# Substitutions in a minibinder against an Arthrobacter VOC family protein

Target, a VOC family protein from Arthrobacter: MTSLSAAHIRIARPTRDMDAAIRFWVEGFGMTLEGRKPGETGTLEEIAFIGWPGGNWHLELVLDRQIVPAPSEEDLLVLYLEGPVEEDLLESIQNAGGRRVSARNPYWDEHGVTIIDPDGYVVVLSTRSWS

Starting binder: HKMSKKKKERKIKWLERRADVSEQTIEFLIELIPLRIAAYIKEGDKELIALIKRDFKRLKEYIKLYKETIKQLEELLQ

Predicted structure:
Amino acid sequence: MTSLSAAHIRIARPTRDMDAAIRFWVEGFGMTLEGRKPGETGTLEEIAFIGWPGGNWHLELVLDRQIVPAPSEEDLLVLYLEGPVEEDLLESIQNAGGRRVSARNPYWDEHGVTIIDPDGYVVVLSTRSWS
Amino acid sequence: HKMSKKKKERKIKWLERRADVSEQTIEFLIELIPLRIAAYIKEGDKELIALIKRDFKRLKEYIKLYKETIKQLEELLQ
């Protein structure tokens, strides 16, 4: 068993439109759709898993009739790229339904690009390293 | 009108992702539709008929998208 510092990360979120969310993360970010399944009980309609082959994190998205996305302005997913945000990456993200915005905290604009996903969640592409 | 090598490589990757999503969605709908038909037979909920019709329409649309995507990939890769 590895330490908590090496644990694989799942980020689980609701979506209001599973097709749009999958397009954003897969076509936009270049992630992989690892599975898509019907919900089995209750108000849960669909589940999708989106990740990186060999990567250390993935998304679990759920479409549930009783749950709507309600991100706060400070619910951030920050990706430290250790390099520039490539223009072709930005183009693919925006073509896939992402919306580039000014960051609420201007620090993120000084060192990256801030994107709103189709459900209103905030993703920051930081040019910095975390270390 | 010829694309640059870098632009062509990006389009191929984009098409590969679209093909993968389309294929998985087709598989998902193939799984979903029989479940809804079985539920309709068991419960008689007439609203399931509309959902089943919608699901078949979606399936047809994704099959068409998949075929178009594969055709474009074949053209770019050969």

All structures here are models, and every gain, loss or tie is computed rather than measured.

## The middle of helix 1 and the target's strands

The first candidate carries F28->H. In the starting binder, which serves as the parent, F28 lies against target R36, K37, P38 and E46. Predicted affinity is essentially unchanged, and the parent stays. Histidine touches the same residues, suggesting that a smaller, more polar ring can cover this surface.

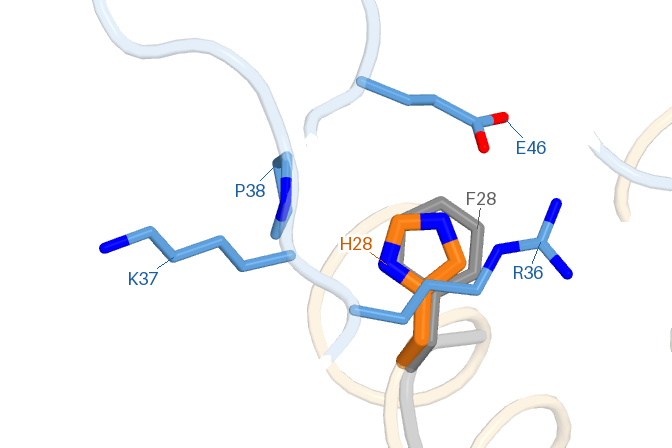
F28->H beside target R36, K37, P38 and E46, with the old side chain in gray, the new one in orange and target residues in blue. Only one of the repeated predictions is pictured each time, with dashes for its possible hydrogen bonds; a bond that most other predictions lack is treated as absent in the text.

R10->Y/Q24->F/F28->Q alters that ring along with binder R10, which rests on target D88, and binder Q24, which contacts target L33 and hydrogen-bonds to its backbone. This candidate is far inferior by the score. Its placement on the target is uncertain, so new contacts cannot be described, and the loss cannot be assigned to one substitution.

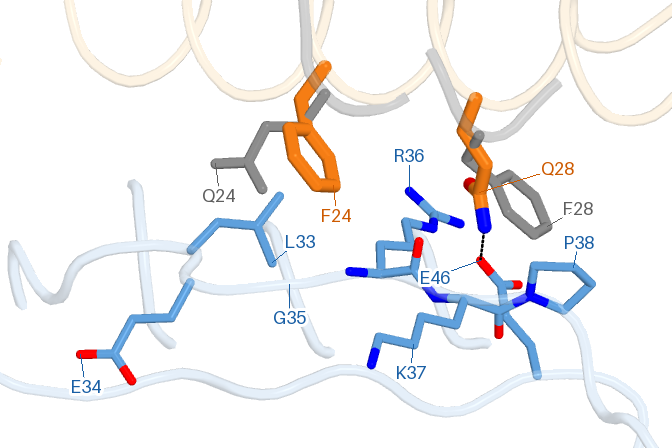
F28->Q and Q24->F near target L33 and R36 through P38.

Q24->F on its own replaces the amide that bonds to the backbone of target L33. The candidate underperforms in silico, though less severely than the triple substitution. No reliable binding mode emerges, but phenylalanine cannot make that hydrogen bond, a plausible cost.

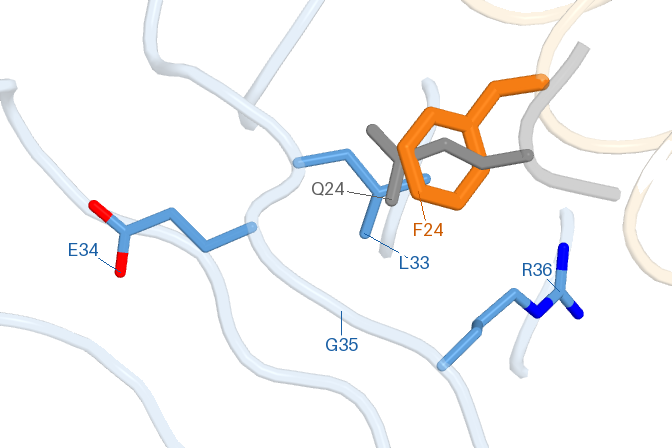
Q24->F beside target L33 through R36.

Q24->E keeps the shape of the side chain facing target L33 but makes it acidic. It is predicted to bind worse, again with an unresolved placement. Neither glutamate nor phenylalanine has a side-chain hydrogen-bond donor, so both results would fit a need to donate to a backbone carbonyl.

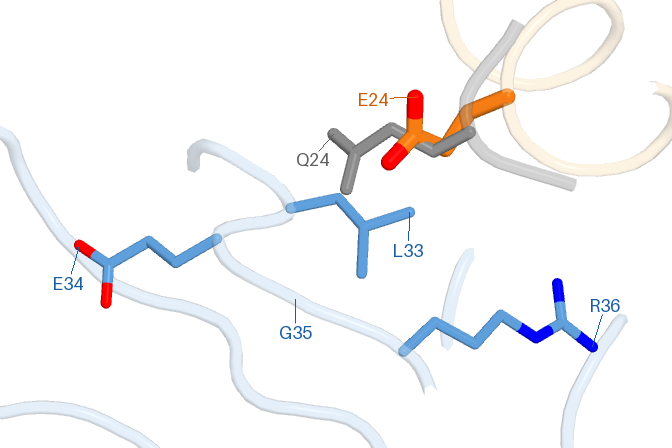
Q24->E beside target L33 through R36.

## Helix 2 and target D19

R58->H removes an arginine that forms a salt bridge with target D19 while lying near the like charge of target R36. Predicted affinity decreases sharply, and the parent is retained. The complex is too uncertain to inspect, but histidine is shorter and mostly neutral, and probably cannot maintain the salt bridge.

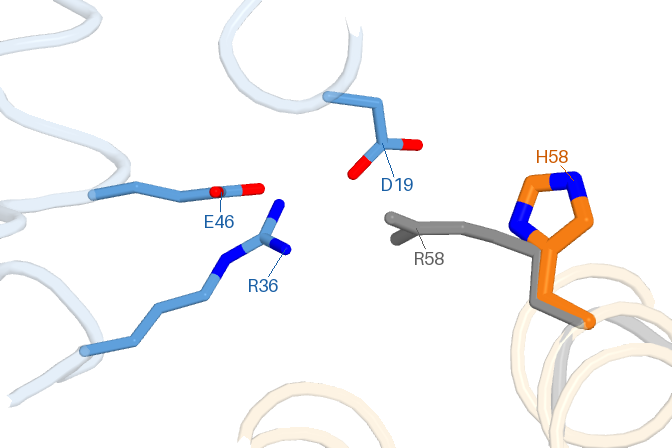
R58->H, overlaid on the parent's pose, with target D19, R36 and E46.

## The target's helix and adjoining loop

R17->K changes a helix 1 residue that lies against target V26 and G30. The candidate outperforms the parent in silico and replaces it. Lysine keeps those contacts and adds hydrogen bonds to target T32 and the backbone of G30 and M31. Its compact ammonium group likely fits this loop better than the broad guanidinium of arginine. Elsewhere, binder L35 now meets target P38, and binder R36 forms a salt bridge with target E45.

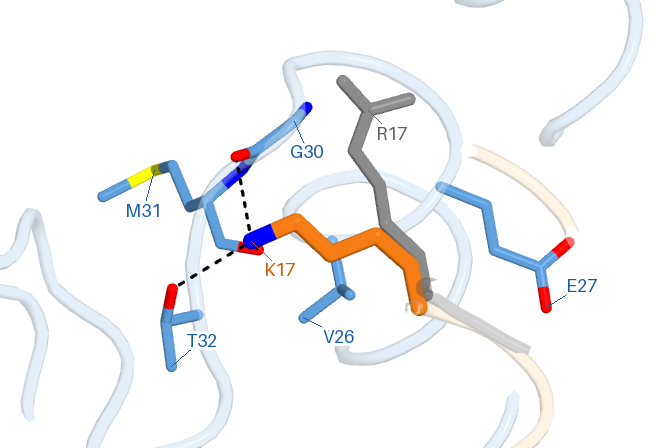
R17->K with target V26, E27, G30, M31 and T32.

Next comes V21->H/Q24->K/Y62->F. In the parent, V21 touches target I22, V26 and L33, Q24 bonds to the backbone of target L33, and Y62 contacts and hydrogen-bonds to target D19. Predicted affinity increases greatly, and all three substitutions are carried forward.

H21 retains the nonpolar contacts of valine and also hydrogen-bonds to target E27. K24 preserves the backbone bond, consistent with the need for a donor, while F62 stays against D19 without its hydrogen bond. The reach of histidine from a hydrophobic patch to an acid is an attractive explanation, but no candidate isolates it.

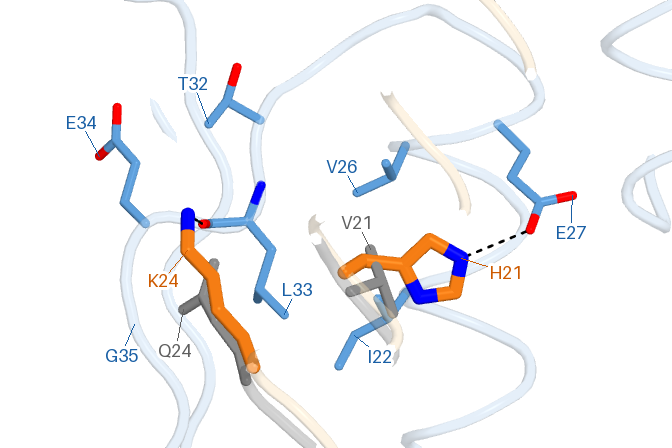
V21->H and Q24->K with target I22, V26, E27 and L33.

## Peripheral contacts along helix 1

D20->L/R36->Y replaces binder D20, which only grazes target T32 and L33, and binder R36, which pairs with target E45. The candidate is predicted to bind much worse and has no dependable pose. Tyrosine cannot supply the positive charge for that salt bridge, although the leucine may also contribute to the loss.

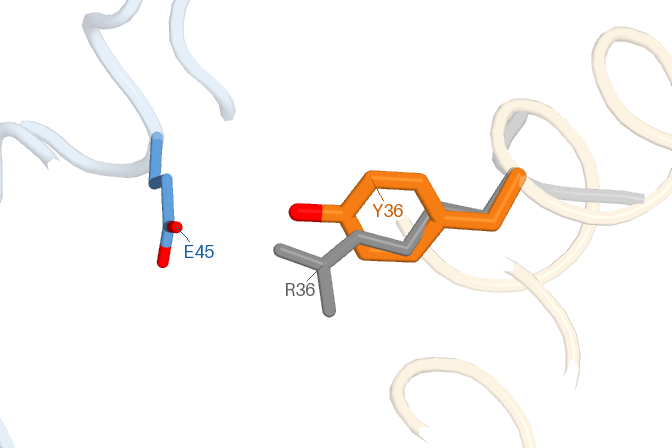
Binder R36->Y, overlaid on the parent's pose, with target E45.

K17->R/F28->H/E31->D affects the lysine bonded to the target's G30 loop, the ring covering target R36 through P38, and a glutamate resting on target P38. This combination underperforms by a wide margin in silico, and its contacts cannot be established. Arginine was already the less favorable residue at position 17, and F28->H was neutral in an earlier parent. The reversion is therefore a suspect, but may not account for the whole decline.

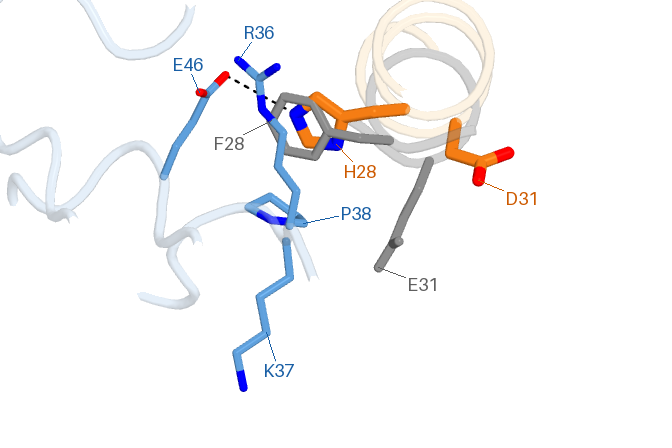
F28->H and E31->D with target R36, K37, P38 and E46.

In W14->V/E31->I, the outgoing tryptophan lies on target E27 and the outgoing glutamate on target P38. The candidate is superior by the score and becomes the parent. V14 only brushes target E27 and S92, and I31 makes marginal contact with P38. These sparser contacts do not explain the gain, and the share of each substitution is unknown.

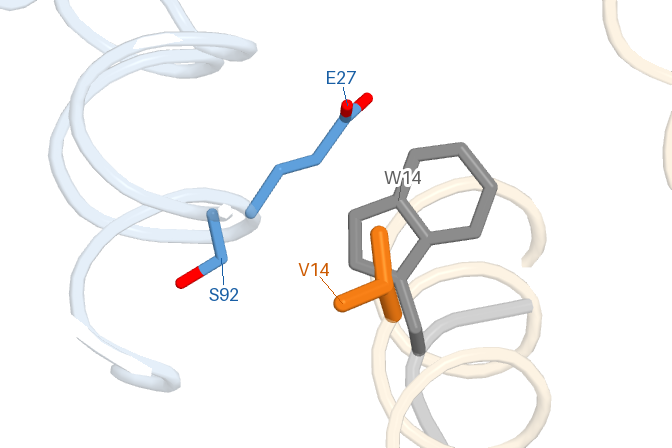
W14->V with target E27 and S92.

## Binder contacts from target D19 to T32

K17->T/F62->K replaces the loop-bonded lysine and the phenylalanine against target D19. Predicted affinity decreases steeply, so the parent stands. T17 touches target V26 and E27 but makes none of the loop hydrogen bonds, and K62 scarcely reaches D19 despite its opposite charge. Binder H21 shifts from target I22 and L33 toward R23, and binder K24 loses its backbone bond. Threonine may be too short to hold helix 1 in register, though its effect is not separated from that of K62.

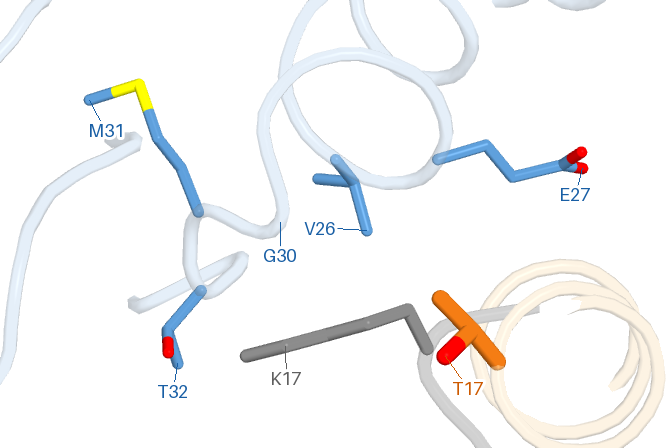
K17->T with target V26, E27, G30, M31 and T32.

K6->Q/R18->Y changes binder K6, at the fringe of target E86 and D88, and binder R18, which forms a salt bridge with target E27 near target R23. The result is markedly inferior by the score, with no trustworthy placement. Both substitutions remove positive charge facing acidic residues. R18 has the closer contact and so seems the likelier source of the loss.

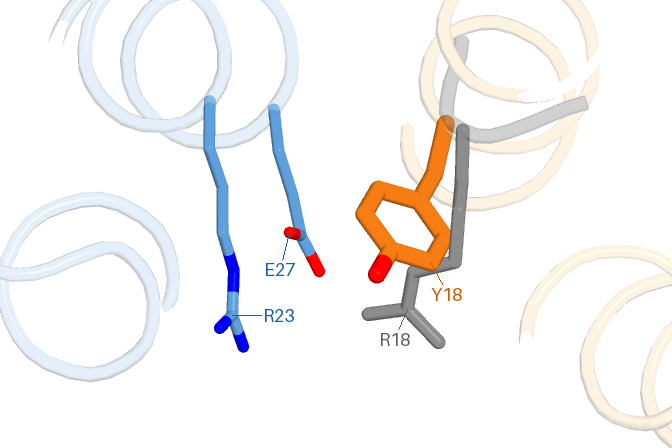
R18->Y with target R23 and E27.

R10->H/K17->R/H21->V restores two starting residues and changes an arginine that now touches target D88 and hydrogen-bonds to S92. The parent's K17 bonds to the target loop, and its H21 to target E27. This candidate is predicted to bind worse.

H10 bonds to the backbone of D88 instead of to S92, and R17 to the backbone of E27 instead of to the loop. V21 touches only target I22 and V26. Binder L35 leaves target P38, while binder K7 gains a salt bridge with target E91. The new interactions apparently fail to make up for those lost.

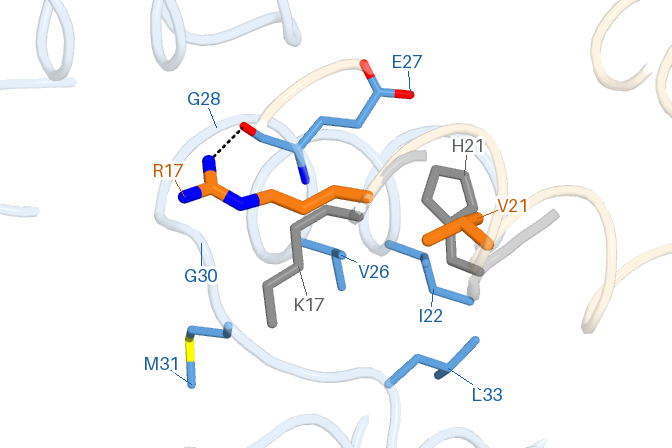
K17->R and H21->V with target I22, V26, E27, G30, M31 and L33.

## Helix 1 across the target's loop and strands

K17->I/F28->W exchanges the lysine at the target's G30 loop and the ring over target R36, K37, P38 and E46. The candidate underperforms heavily in silico. W28 covers the same residues, but I17 contacts only target V26 and E27, and binder H21 loses both of these, including its hydrogen bond.

New contacts appear, from binder R36 and L51 to target E45 and from binder E47 to target R65, suggesting a shifted binder. As with threonine, a short branched residue at position 17 accompanies displacement of H21, although tryptophan could share responsibility.

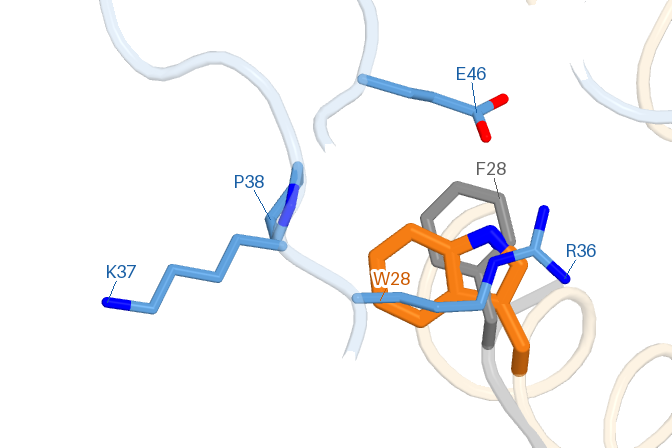
F28->W with target R36, K37, P38 and E46.

K17->R/L32->R/R58->K alters the loop-bonded lysine, a leucine on target P38, and an arginine that by now pairs with both target D19 and E46. The candidate ties with the parent by the score and is not adopted. R17 keeps its contact with target V26 and G30 but lacks the loop hydrogen bonds. K58 retains the salt bridge to D19, and binder R32 takes over the one to E46. That new pairing may offset the cost of arginine at position 17.

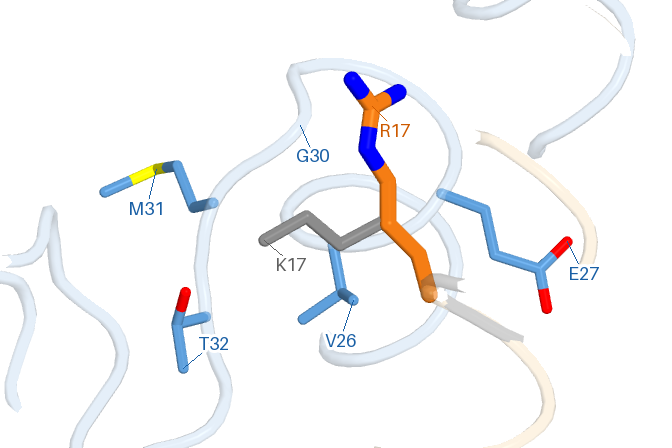
K17->R with target V26, E27, G30, M31 and T32.

## The edge near target D88 and S92

R10->Q/V14->F/L51->V replaces the arginine on target D88 and S92, a valine lightly touching target E27 and S92, and a leucine skimming target E45. Predicted affinity decreases, and the parent is kept. Q10 stays on D88 without bonding to S92, F14 lies against E27, and V51 has no persistent target contact. Losing the arginine's charge and hydrogen bond could matter, as could returning a bulky ring to position 14.

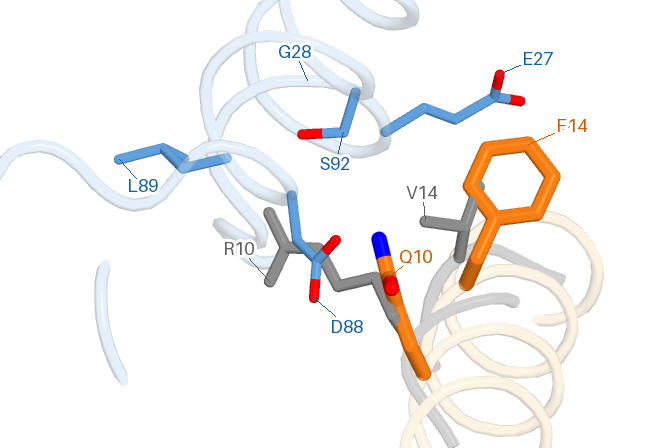
R10->Q and V14->F with target E27, D88, L89 and S92.

## The resulting interface

The best design carries W14->V/R17->K/V21->H/Q24->K/E31->I/Y62->F. It is predicted to bind far better than the starting binder, and its interface is modelled with confidence.

Final binder: HKMSKKKKERKIKVLEKRADHSEKTIEFLIILIPLRIAAYIKEGDKELIALIKRDFKRLKEFIKLYKETIKQLEELLQ

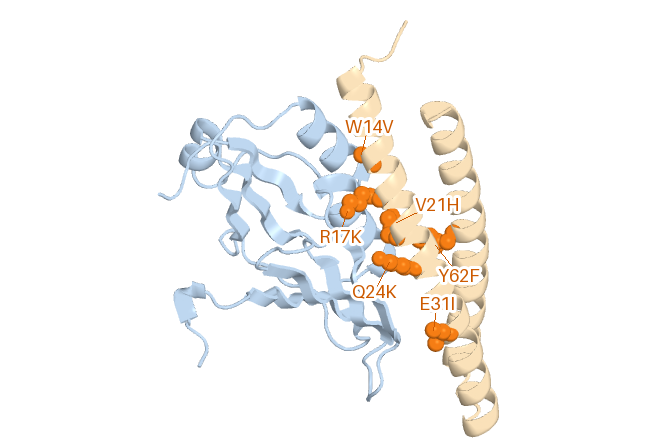
The final complex, with the target in pale blue, the binder in pale orange and side chains that differ from the start as orange spheres.

The predictions favor a helix 1 that combines packing with well-placed hydrogen-bond donors. Single substitutions support lysine at binder position 17, reaching target G30, M31 and T32, and a donor such as glutamine or lysine at 24, facing the backbone of target L33. Evidence from combined substitutions points to histidine at 21, spanning target I22, V26, L33 and E27. Binder T25 hydrogen-bonds to target R36, and a phenylalanine or histidine ring at 28 covers target R36 through P38, with binder L32 and L35 also on P38.

Around this core, the models favor long cationic side chains opposite the target's acids: binder R10 at D88, R18 at E27, R36 and R54 at E45, and R58 at D19 and E46. Binder F62 can rest on D19 without a hydrogen bond.

The predictions most directly disfavor phenylalanine or glutamate at 24 and histidine at 58. With less certainty, since each came with other substitutions, they argue against short branched residues at 17, bulky rings at 14, and removing the positive charge at 10, 18 or 36.